The target is dihydrofolate reductase.

Target sequence: MISMIAAFSKGRVIGKDGEMPWHLPADLKHFKNVTSGHPVLMGRKTFESIGRPLPKRQNIVLTRDKDFTSQGIEVIHDFSEVDPLMADEKEFFVIGGATIYEQLMKKAERLYITEIEATFEGDTHFPPISDLEWKVVSSEKGIVDEKNPYPHTFIIYERI

Starting binder sequence: EDEEDDEEEFMRYLRRLRRRYGKNPRVNELVRRIENADSDDYEELIDDLLFELVYIFRAYDDD

Computed backbone of the complex, before any changes:
């Protein structure tokens, strides 16, 4: 089963100049909790930003670079290479970036979305979420406080 | 022995981050928070660092 996890602000903004535009520790905690103990799938540049696999889980990197390899990860060049791994009923999390979300949107069955009710300048966006293809199955408002100053809602979508 | 390896690995990773992101204010603040954390569990500190780095940078992927 393929799930995607992302946070975006008004206009589906996910990034500006290579970084997310907000600081929201509650969403970081949410990201860690949801993905904990599950395989993760990311693009090459996302992996290279940390230079090491995320601990205690399978790390899969999707890239067109046929020569790319790194210790502790599985490299794939087409998403169909994930299908044998999915046979063991694991939930795989696509964790970014924008190009990977765009490529895998049609294969995803669940979206874990943090909607941030604030405006940020951005140059990178999450793909549109059509209500003809996706239904809300969970919605929980996050707590706003001094460390988490932006209103935010944790939403789970399932494919219709 | 595993603890000494963990501390050595932690310090090596921090040096690598400083070389790569030395002018990035957001990463510099993250590194400061991790260095000042009230913990000597270096494996956990590396884990926290990796999660926050990927969280910050997961928006851009051109592959």
């Amino acid at each position: 089963m393929i799930s995607m996890i992302a946070a975006f602000s008004k206009g589906r903004v996910i990034g500006k100049d290579g970084e997310m535009p907000w600081h929201l520790p509650a969403d970081l905690k949410h990201f860690k909790n949801v993905t904990s103990g599950h395989p993760v799938l990311m693009g090459r540049k996302t992996f290279e930003s940390i230079g090491r696999p995320l601990p205690k889980r399978q790390n899969i990197v999707l890239t067109r670079d046929k020569d790319f390899t790194s210790q502790g990860i599985e490299v794939i060049h087409d998403f169909s290479e994930v299908d044998p791994l999915m046979a063991d009923e694991k939930e795989f999390f696509v964790i970014g970036g924008a190009t990977i979300y765009e490529q895998l949107m049609k294969k995803a069955e669940r979206l874990y979305i943090t909607e941030i009710e604030a405006t940020f300048e951005g140059d990178t966006h999450f793909p549109p979420i059509s209500d003809l293809e996706w239904k809300v199955v969970s919605s929980e408002k996050g707590i706003v406080d001094e460390k988490n100053p932006y209103p935010h809602t944790f939403i789970i979508y399932e494919r219709i | 022995e595993d603890e000494e390896d963990d501390e050595e690995e932690f310090m090596r990773y921090l040096r690598r981050l400083r070389r790569r992101y030395g002018k990035n204010p957001r990463v510099n603040e993250l590194v400061r928070r991790i260095e000042n954390a009230d913990s000597d569990d270096y494996e956990e500190l590396i884990d926290d660092l990796l999660f926050e780095l990927v969280y910050i940078f997961r928006a851009y992927d051109d592959d």

All structures and binding effects described here are computed predictions rather than measurements.

## Variant 1: D47Q/L53F

The starting design is the initial reference. In its third helix, Asp47 touches target Pro55 and Leu53 touches target Ile50. The D47Q/L53F variant is predicted to bind the target worse and is not retained. Both new residues keep these partners, but binder Phe51 loses target Pro55. The bulkier ring at position 53 may disturb the seating of the helix.

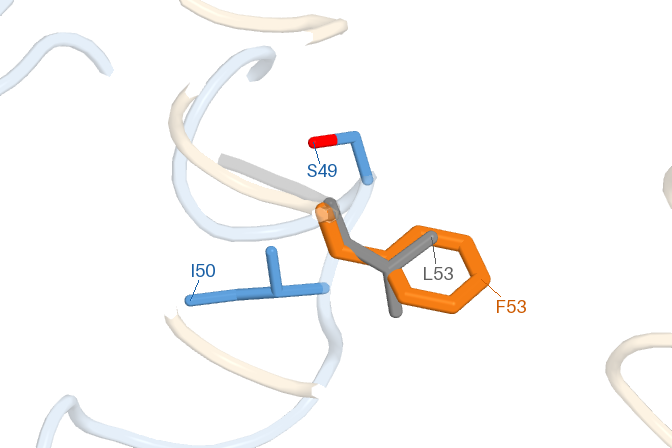
Close-up of L53F near target Ser49 and Ile50, with the old side chain in gray, the new one in orange and target residues in blue. Each close-up shows one of several predicted models, with close polar atoms joined by dashes; the text goes by what most predictions agree on, which may be fewer bonds.

## Variant 2: Y21H/A59P

Tyr21, in the binder's first helix, hydrogen-bonds to the backbone of target Ser49. Ala59, in its tail, touches target Ile14 and forms a backbone hydrogen bond with target Ala98. Y21H/A59P is predicted to be favorable for binding and becomes the reference. His21 preserves the Ser49 bond, while Pro59 gives up the Ala98 bond and lies against target Ile14, Gly15, Glu19 and Met20. Proline may both fill this site and stiffen the tail, although its contribution is not isolated.

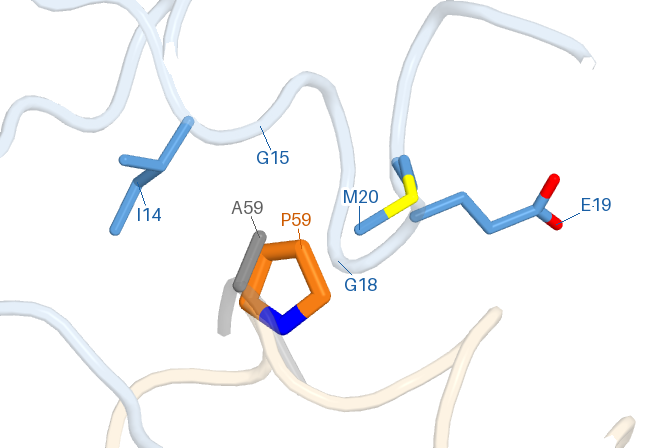
Close-up of A59P with target Ile14, Gly15, Glu19 and Met20.

## Variant 3: E29R/F51M/R58A

Binder Glu29 has no persistent partner, while Phe51 contacts target Phe31, Lys32, Leu54 and Arg57. Binder Arg58 touches target Phe31 and hydrogen-bonds to the backbone of Ile5 and Ile95. For the E29R/F51M/R58A variant, we expect stronger binding than for the reference, which it replaces. Arg29 stays off the interface, Met51 keeps the same partners, and Ala58 forms a backbone hydrogen bond with target Gly97. Flexible methionine may fit better, and alanine may avoid the cost of burying a charge.

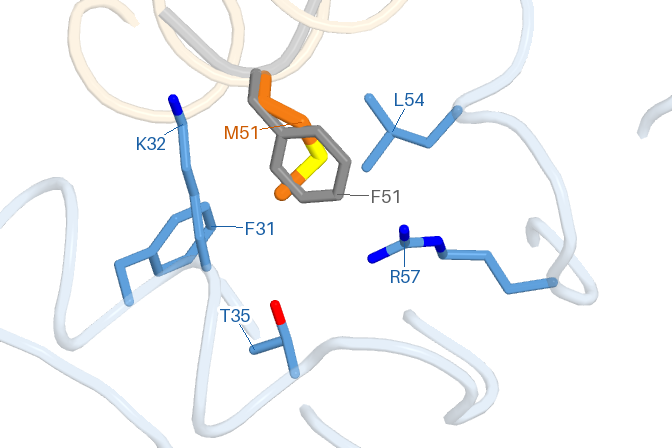
Close-up of F51M with target Phe31, Lys32, Leu54 and Arg57.

## Variant 4: R20Y/R26M

Binder Arg20 forms a salt bridge with target Glu48. Arg26, in the second helix, pairs with target Glu19 and hydrogen-bonds to the backbone of Met20 and Trp22. The R20Y/R26M substitution greatly reduces predicted affinity and is discarded. Tyr20 finds no lasting partner, Met26 only grazes target Met20, and binder Ile56 loses its backbone bond to that residue. Loss of this polar network probably explains the decline.

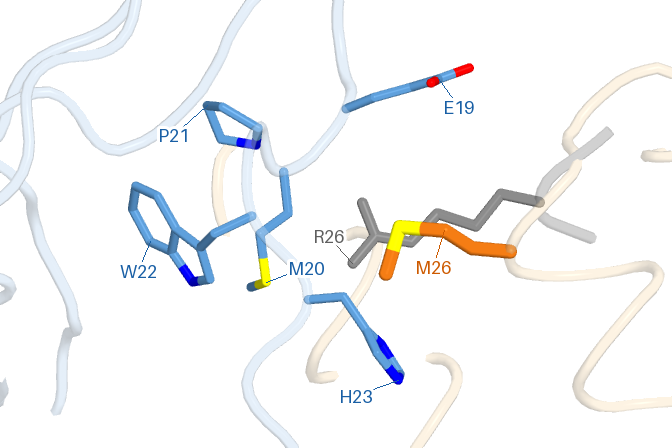
Close-up of R26M with target Glu19, Met20 and Trp22.

## Variant 5: E9R/F57E

Binder Glu9 pairs with target Arg52. Binder Phe57 rests against target Glu19 and Ser49, and its backbone bonds to Thr46. Introduced into the reference, E9R/F57E severely impairs predicted binding and is dropped. The complex cannot be modelled reliably, so the new contacts are unknown. Either mutation could place a charge beside a like one.

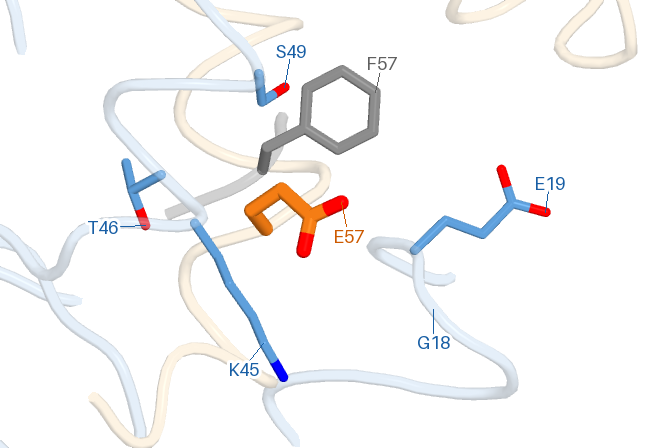
Close-up of F57E with target Glu19, Thr46 and Ser49.

## Variant 6: R16T/F57Q/D61Q

Binder Arg16 has no persistent partner, and Phe57 lies against target Glu19 and Ser49. Asp61, in the tail, hydrogen-bonds to the target backbone from Gly97 to Ile100. With R16T/F57Q/D61Q, predicted affinity is sharply lowered, and the reference stands. Thr16 makes no contact, Gln57 keeps only target Ser49, and Gln61 shifts to target Lys45 and Thr46. Neutral glutamine probably suits that run of backbone amides less well than aspartate, and losing the ring at position 57 may add to the cost.

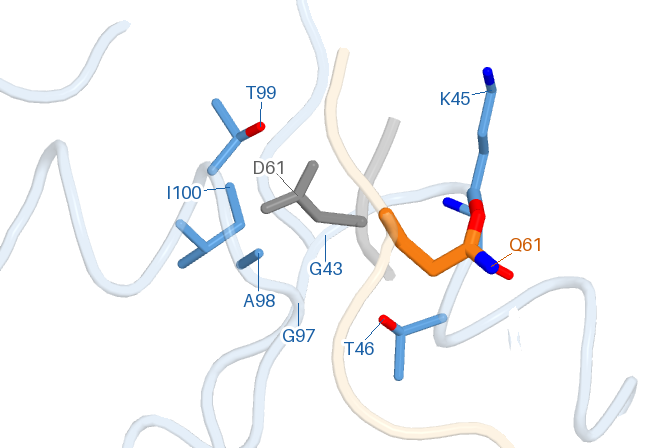
Close-up of D61Q with target Lys45, Thr46 and Gly97 to Ile100.

## Variant 7: L50M/L53H/Y60F

Binder Leu50 and Leu53 both touch target Ile50, and Leu50 also reaches Arg52. Binder Tyr60 hydrogen-bonds to target Asp123 and the backbone from Lys16 to Gly18. The L50M/L53H/Y60F variant is predicted to bind far worse and is set aside. No dependable binding mode emerges. Removing the tyrosine hydroxyl and placing polar histidine on a hydrophobic patch are both plausible causes.

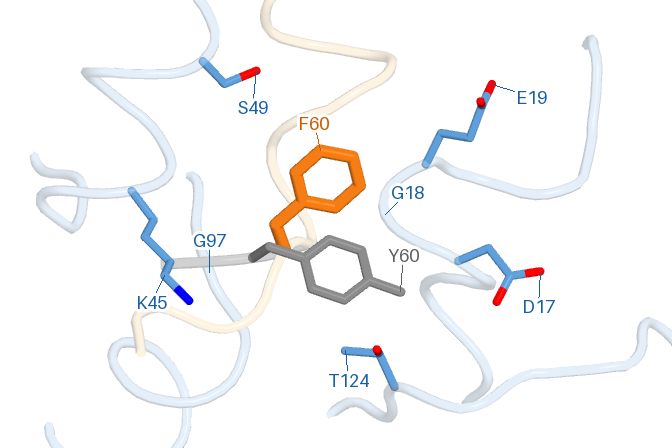
Close-up of Y60F with target Asp17, Gly18, Glu19 and Thr124.

## Variant 8: L50V/V54A

Binder Leu50 contacts target Ile50 and Arg52. One helical turn along, Val54 contacts target Phe31, Met42, Ile50 and Leu54. L50V/V54A is predicted to favor binding and becomes the reference. Val50 adds target Leu54, Ala54 loses only Met42, and binder Tyr55 gains a hydrogen bond to target Trp22. Smaller side chains may let the helix settle more closely against this hydrophobic surface.

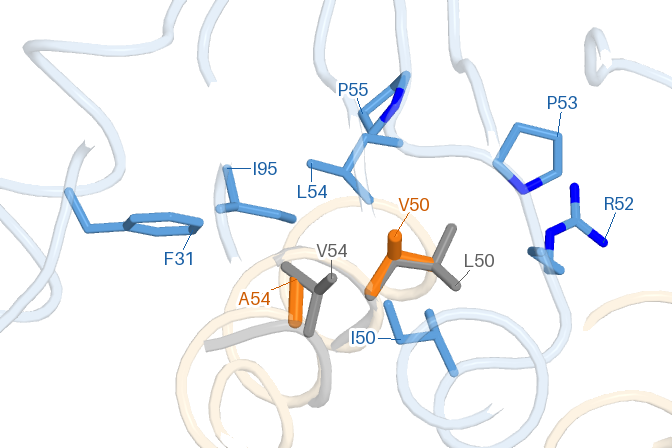
Close-up of L50V/V54A with target Phe31, Ile50, Arg52 and Leu54.

## Variant 9: R20S/R26Y

Binder Arg20 and Arg26 pair with target Glu48 and Glu19, respectively. For the R20S/R26Y variant, we expect weaker binding than for the reference, which is kept. Ser20 leaves the interface, and Tyr26 touches target His23 in place of the bonds to Glu19, Met20 and Trp22. An aromatic contact apparently does not make up for the lost polar interactions.

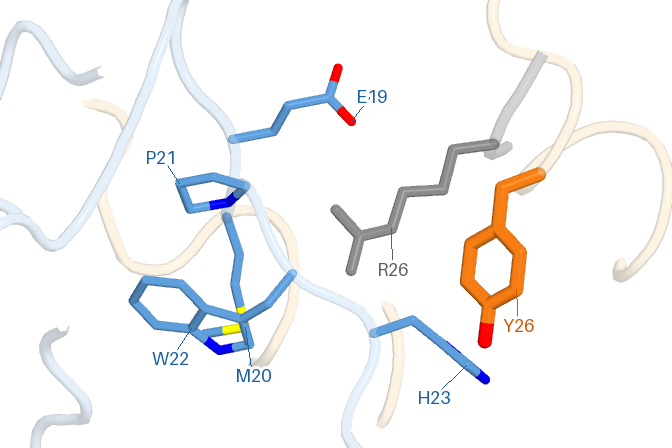
Close-up of R26Y with target Glu19, Met20, Trp22 and His23.

## Variant 10: R15E/I46L/F57L

Binder Arg15 lies off the interface, Ile46 touches target Arg52, and Phe57 contacts target Glu19, Thr46 and Ser49. The R15E/I46L/F57L substitution reduces predicted affinity and is not adopted. Glu15 remains unengaged and Leu46 keeps its partner, but Leu57 retains only target Ser49. The salt bridges of binder Arg20 and Arg26 also disappear. Leucine may be a poor substitute for a flat ring here.

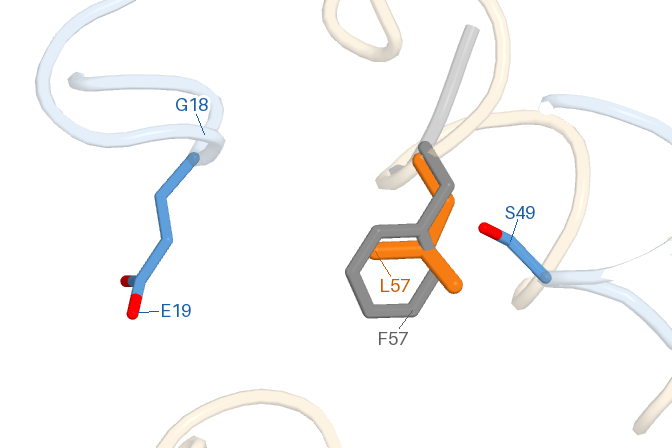
Close-up of F57L with target Gly18, Glu19 and Ser49.

## Variant 11: R16N/R20N/A58E

In the reference, binder Arg16 sits near the like charge of target Arg52, Arg20 pairs with target Glu48, and Ala58 bonds through its backbone to target Gly97. Swapped in, R16N/R20N/A58E strongly impairs predicted binding and is discarded. Neither asparagine engages the target, and Glu58 trades the Gly97 bond for contact with target Ile95 and a hydrogen bond to Tyr101. Burying a carboxylate may be costly, compounding the lost salt bridge.

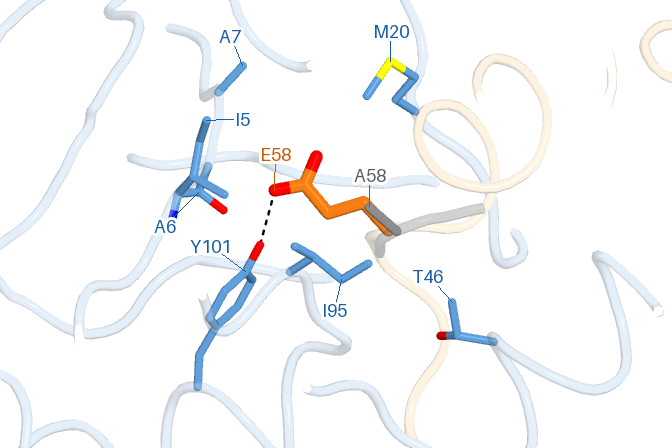
Close-up of A58E with target Ala6, Ile95 and Tyr101.

## Variant 12: Y13V/Y55V/P59K

Binder Tyr13 hydrogen-bonds to the backbone of target Ile50. Binder Tyr55 lies among target Met20, Leu28 and Phe31 and bonds to Trp22 and Asp27, while Pro59 rests by target Ile14 and Met20. With Y13V/Y55V/P59K, predicted affinity falls far below that of the reference, which stands. The model gives no trustworthy placement. Valine can reproduce neither the reach nor the hydrogen bonds of tyrosine, and lysine may fit the proline site poorly.

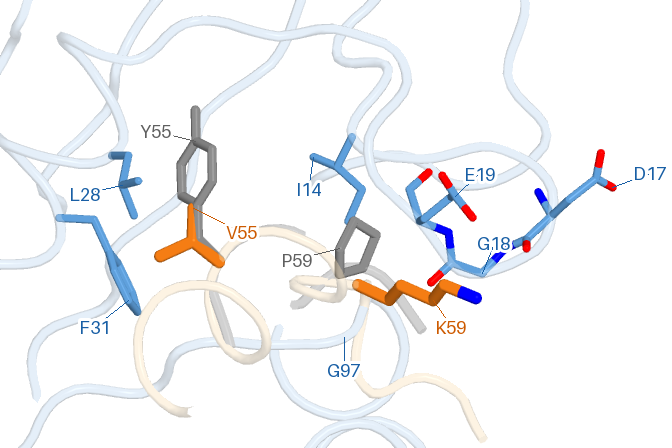
Close-up of Y55V/P59K laid onto the reference's pose, with target Ile14, Glu19, Leu28 and Phe31.

## Variant 13: R16T/R20H

Binder Arg16 is close to target Arg52, and Arg20 pairs with target Glu48. The R16T/R20H variant is predicted to bind about as well as the reference and is not carried forward. Thr16 makes no contact, and His20 touches Glu48 without a salt bridge. That bridge may be dispensable, or relief of repulsion at position 16 may offset its loss.

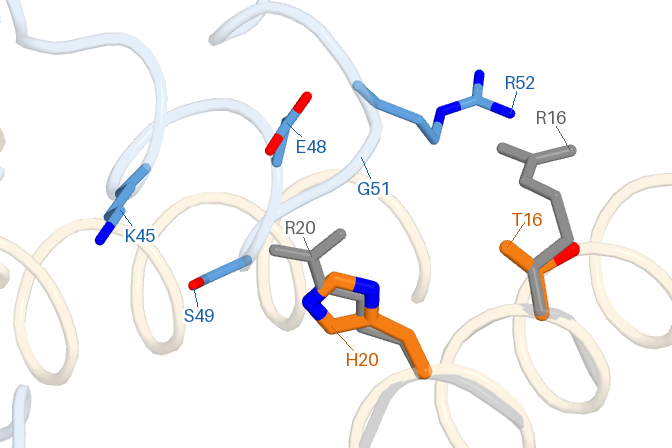
Close-up of R16T/R20H with target Glu48, Ser49 and Arg52.

## Variant 14: D62N/D63N

The binder's terminal Asp62 and Asp63 form salt bridges with target Arg44 and Arg64, respectively. D62N/D63N is predicted to be neutral for binding, leaving the reference unchanged. Both asparagines only brush the target, and binder Arg26 loses its salt bridge to target Glu19. The terminal ion pairs probably add little, as is common for exposed, mobile residues.

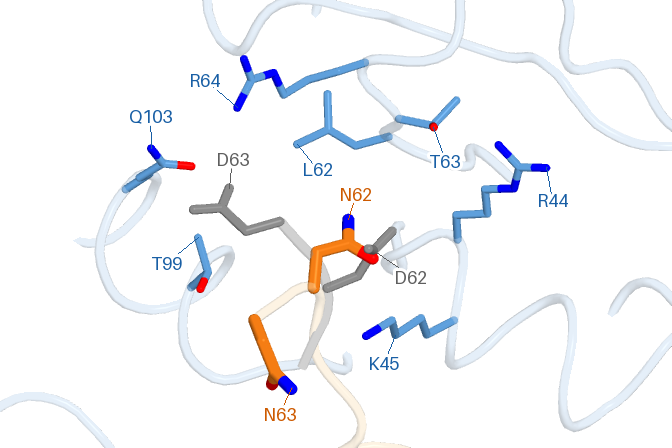
Close-up of D62N/D63N with target Arg44, Lys45 and Arg64.

## Variant 15: D5R/V50I

Binder Asp5 has no persistent partner, and Val50 touches target Ile50, Arg52 and Leu54. For the D5R/V50I variant, we expect binding on par with the reference, which is retained. Arg5 stays off the interface, and the new isoleucine keeps valine's partners, suggesting room for either branched side chain.

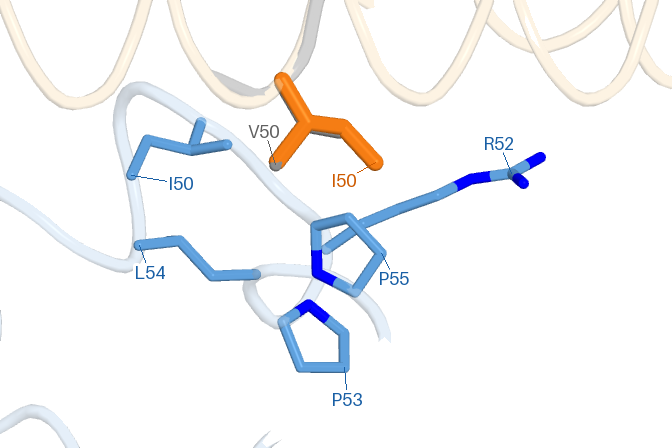
Close-up of V50I with target Ile50, Arg52 and Leu54.

## Variant 16: R26A/D62K

Binder Arg26 bonds to target Glu19, Met20 and Trp22, and Asp62 pairs with target Arg44. The R26A/D62K substitution lowers predicted affinity and is dropped. Ala26 loses contact, Lys62 only skims target Lys45, and binder Asn24 and Tyr55 lose hydrogen bonds to target Glu19 and Trp22, respectively. Because neutralizing Asp62 is tolerated, Arg26 is the likelier source, although lysine could also be repelled by its basic surroundings.

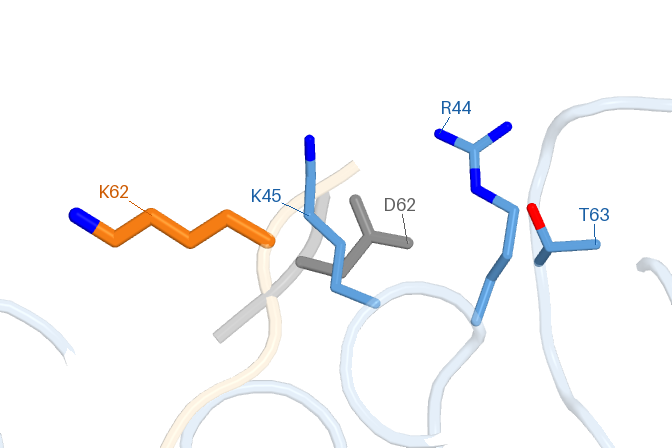
Close-up of D62K with target Arg44, Lys45 and Thr63.

## Variant 17: E9K/R16Q

Binder Glu9 pairs with target Arg52, while Arg16 brings a like charge near it. Placed in the reference, E9K/R16Q leaves predicted binding essentially unaltered and is not adopted. Neither new residue holds a target contact. The lost attraction and lost repulsion may cancel, or both may be minor, which would point to F57E as the main liability in variant 5.

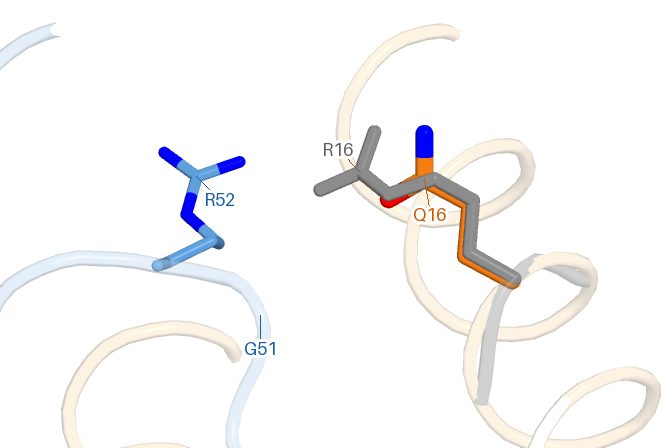
Close-up of R16Q with target Gly51 and Arg52.

## Variant 18: R20F/I56E/A58V

Binder Arg20 pairs with target Glu48, while Ile56 and Ala58 form backbone hydrogen bonds with target Met20 and Gly97, respectively. With R20F/I56E/A58V, predicted affinity is greatly lowered, and the reference stays. Phe20 touches target Glu48 and Ser49. Glu56 keeps its backbone bond but approaches target Glu19, and Val58 trades the Gly97 bond for contact with target Phe31 and Ile95. Charge repulsion and crowding probably both contribute.

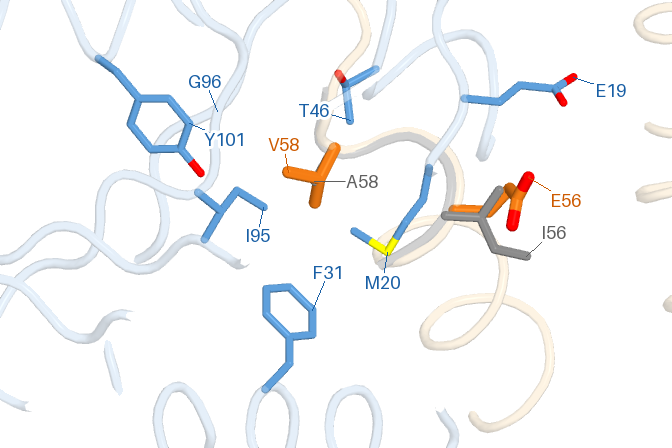
Close-up of I56E/A58V with target Glu19, Met20, Phe31 and Ile95.

## Variant 19: I56F/A58E/P59S

Binder Ile56 and Ala58 bond through their backbones to target Met20 and Gly97, and Pro59 touches target Ile14, Gly15, Glu19 and Met20. The I56F/A58E/P59S variant is predicted to bind worse and is not retained. Phe56 adds contact with target Glu19, and Glu58 bonds to target Ala7 and Tyr101 instead of Gly97, but Ser59 keeps only target Ile14. The new bonds apparently do not repay a buried charge and the loss of proline's fit.

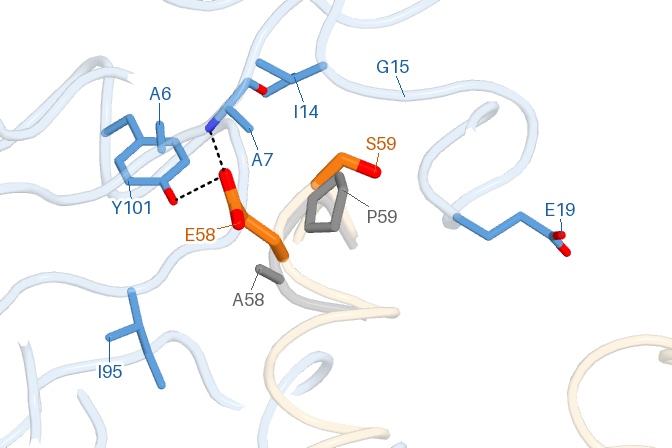
Close-up of A58E/P59S with target Ala7, Ile14, Glu19 and Tyr101.

## Final design and target preferences

The best design is variant 8, which carries Y21H/E29R/L50V/F51M/V54A/R58A/A59P. It is predicted to bind far better than the starting design, and its interface is modelled with confidence.

Final binder sequence: EDEEDDEEEFMRYLRRLRRRHGKNPRVNRLVRRIENADSDDYEELIDDLVMELAYIFAPYDDD

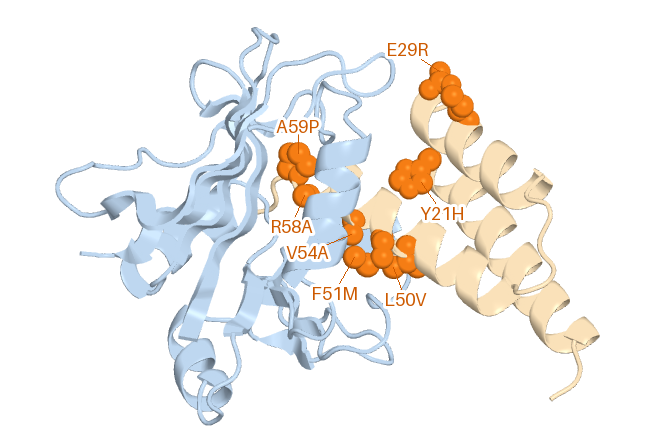
The final complex, with the target in pale blue, the binder in pale orange and side chains that differ from the start as orange spheres.

Because all mutations are tested in combination, preferences at single positions are inferences. The predictions favor a third helix that presents modest hydrophobic side chains to target Phe31, Ile50 and Leu54: valine or isoleucine at binder position 50, methionine at 51, leucine at 53 and alanine at 54. Binder Tyr55 supplies a ring and hydrogen bonds to target Trp22 and Asp27, and Phe57 supplies a ring beside target Glu19 and Ser49.

In the binder's tail, the predictions favor a small residue at 58, proline at 59, tyrosine at 60 and aspartate at 61, facing target Thr99. Elsewhere, they favor keeping binder Arg26 against target Glu19, Met20 and Trp22, with Tyr13 and His21 bonding to the backbone of target Ile50 and Ser49.

Binder positions 5, 9, 16, 62 and 63 appear more permissive, and position 20 tolerates histidine. The predictions argue against acidic residues at 56 or 57 near target Glu19, larger or charged side chains at 58, and removal of Arg26 or the interface aromatics at 55 and 57.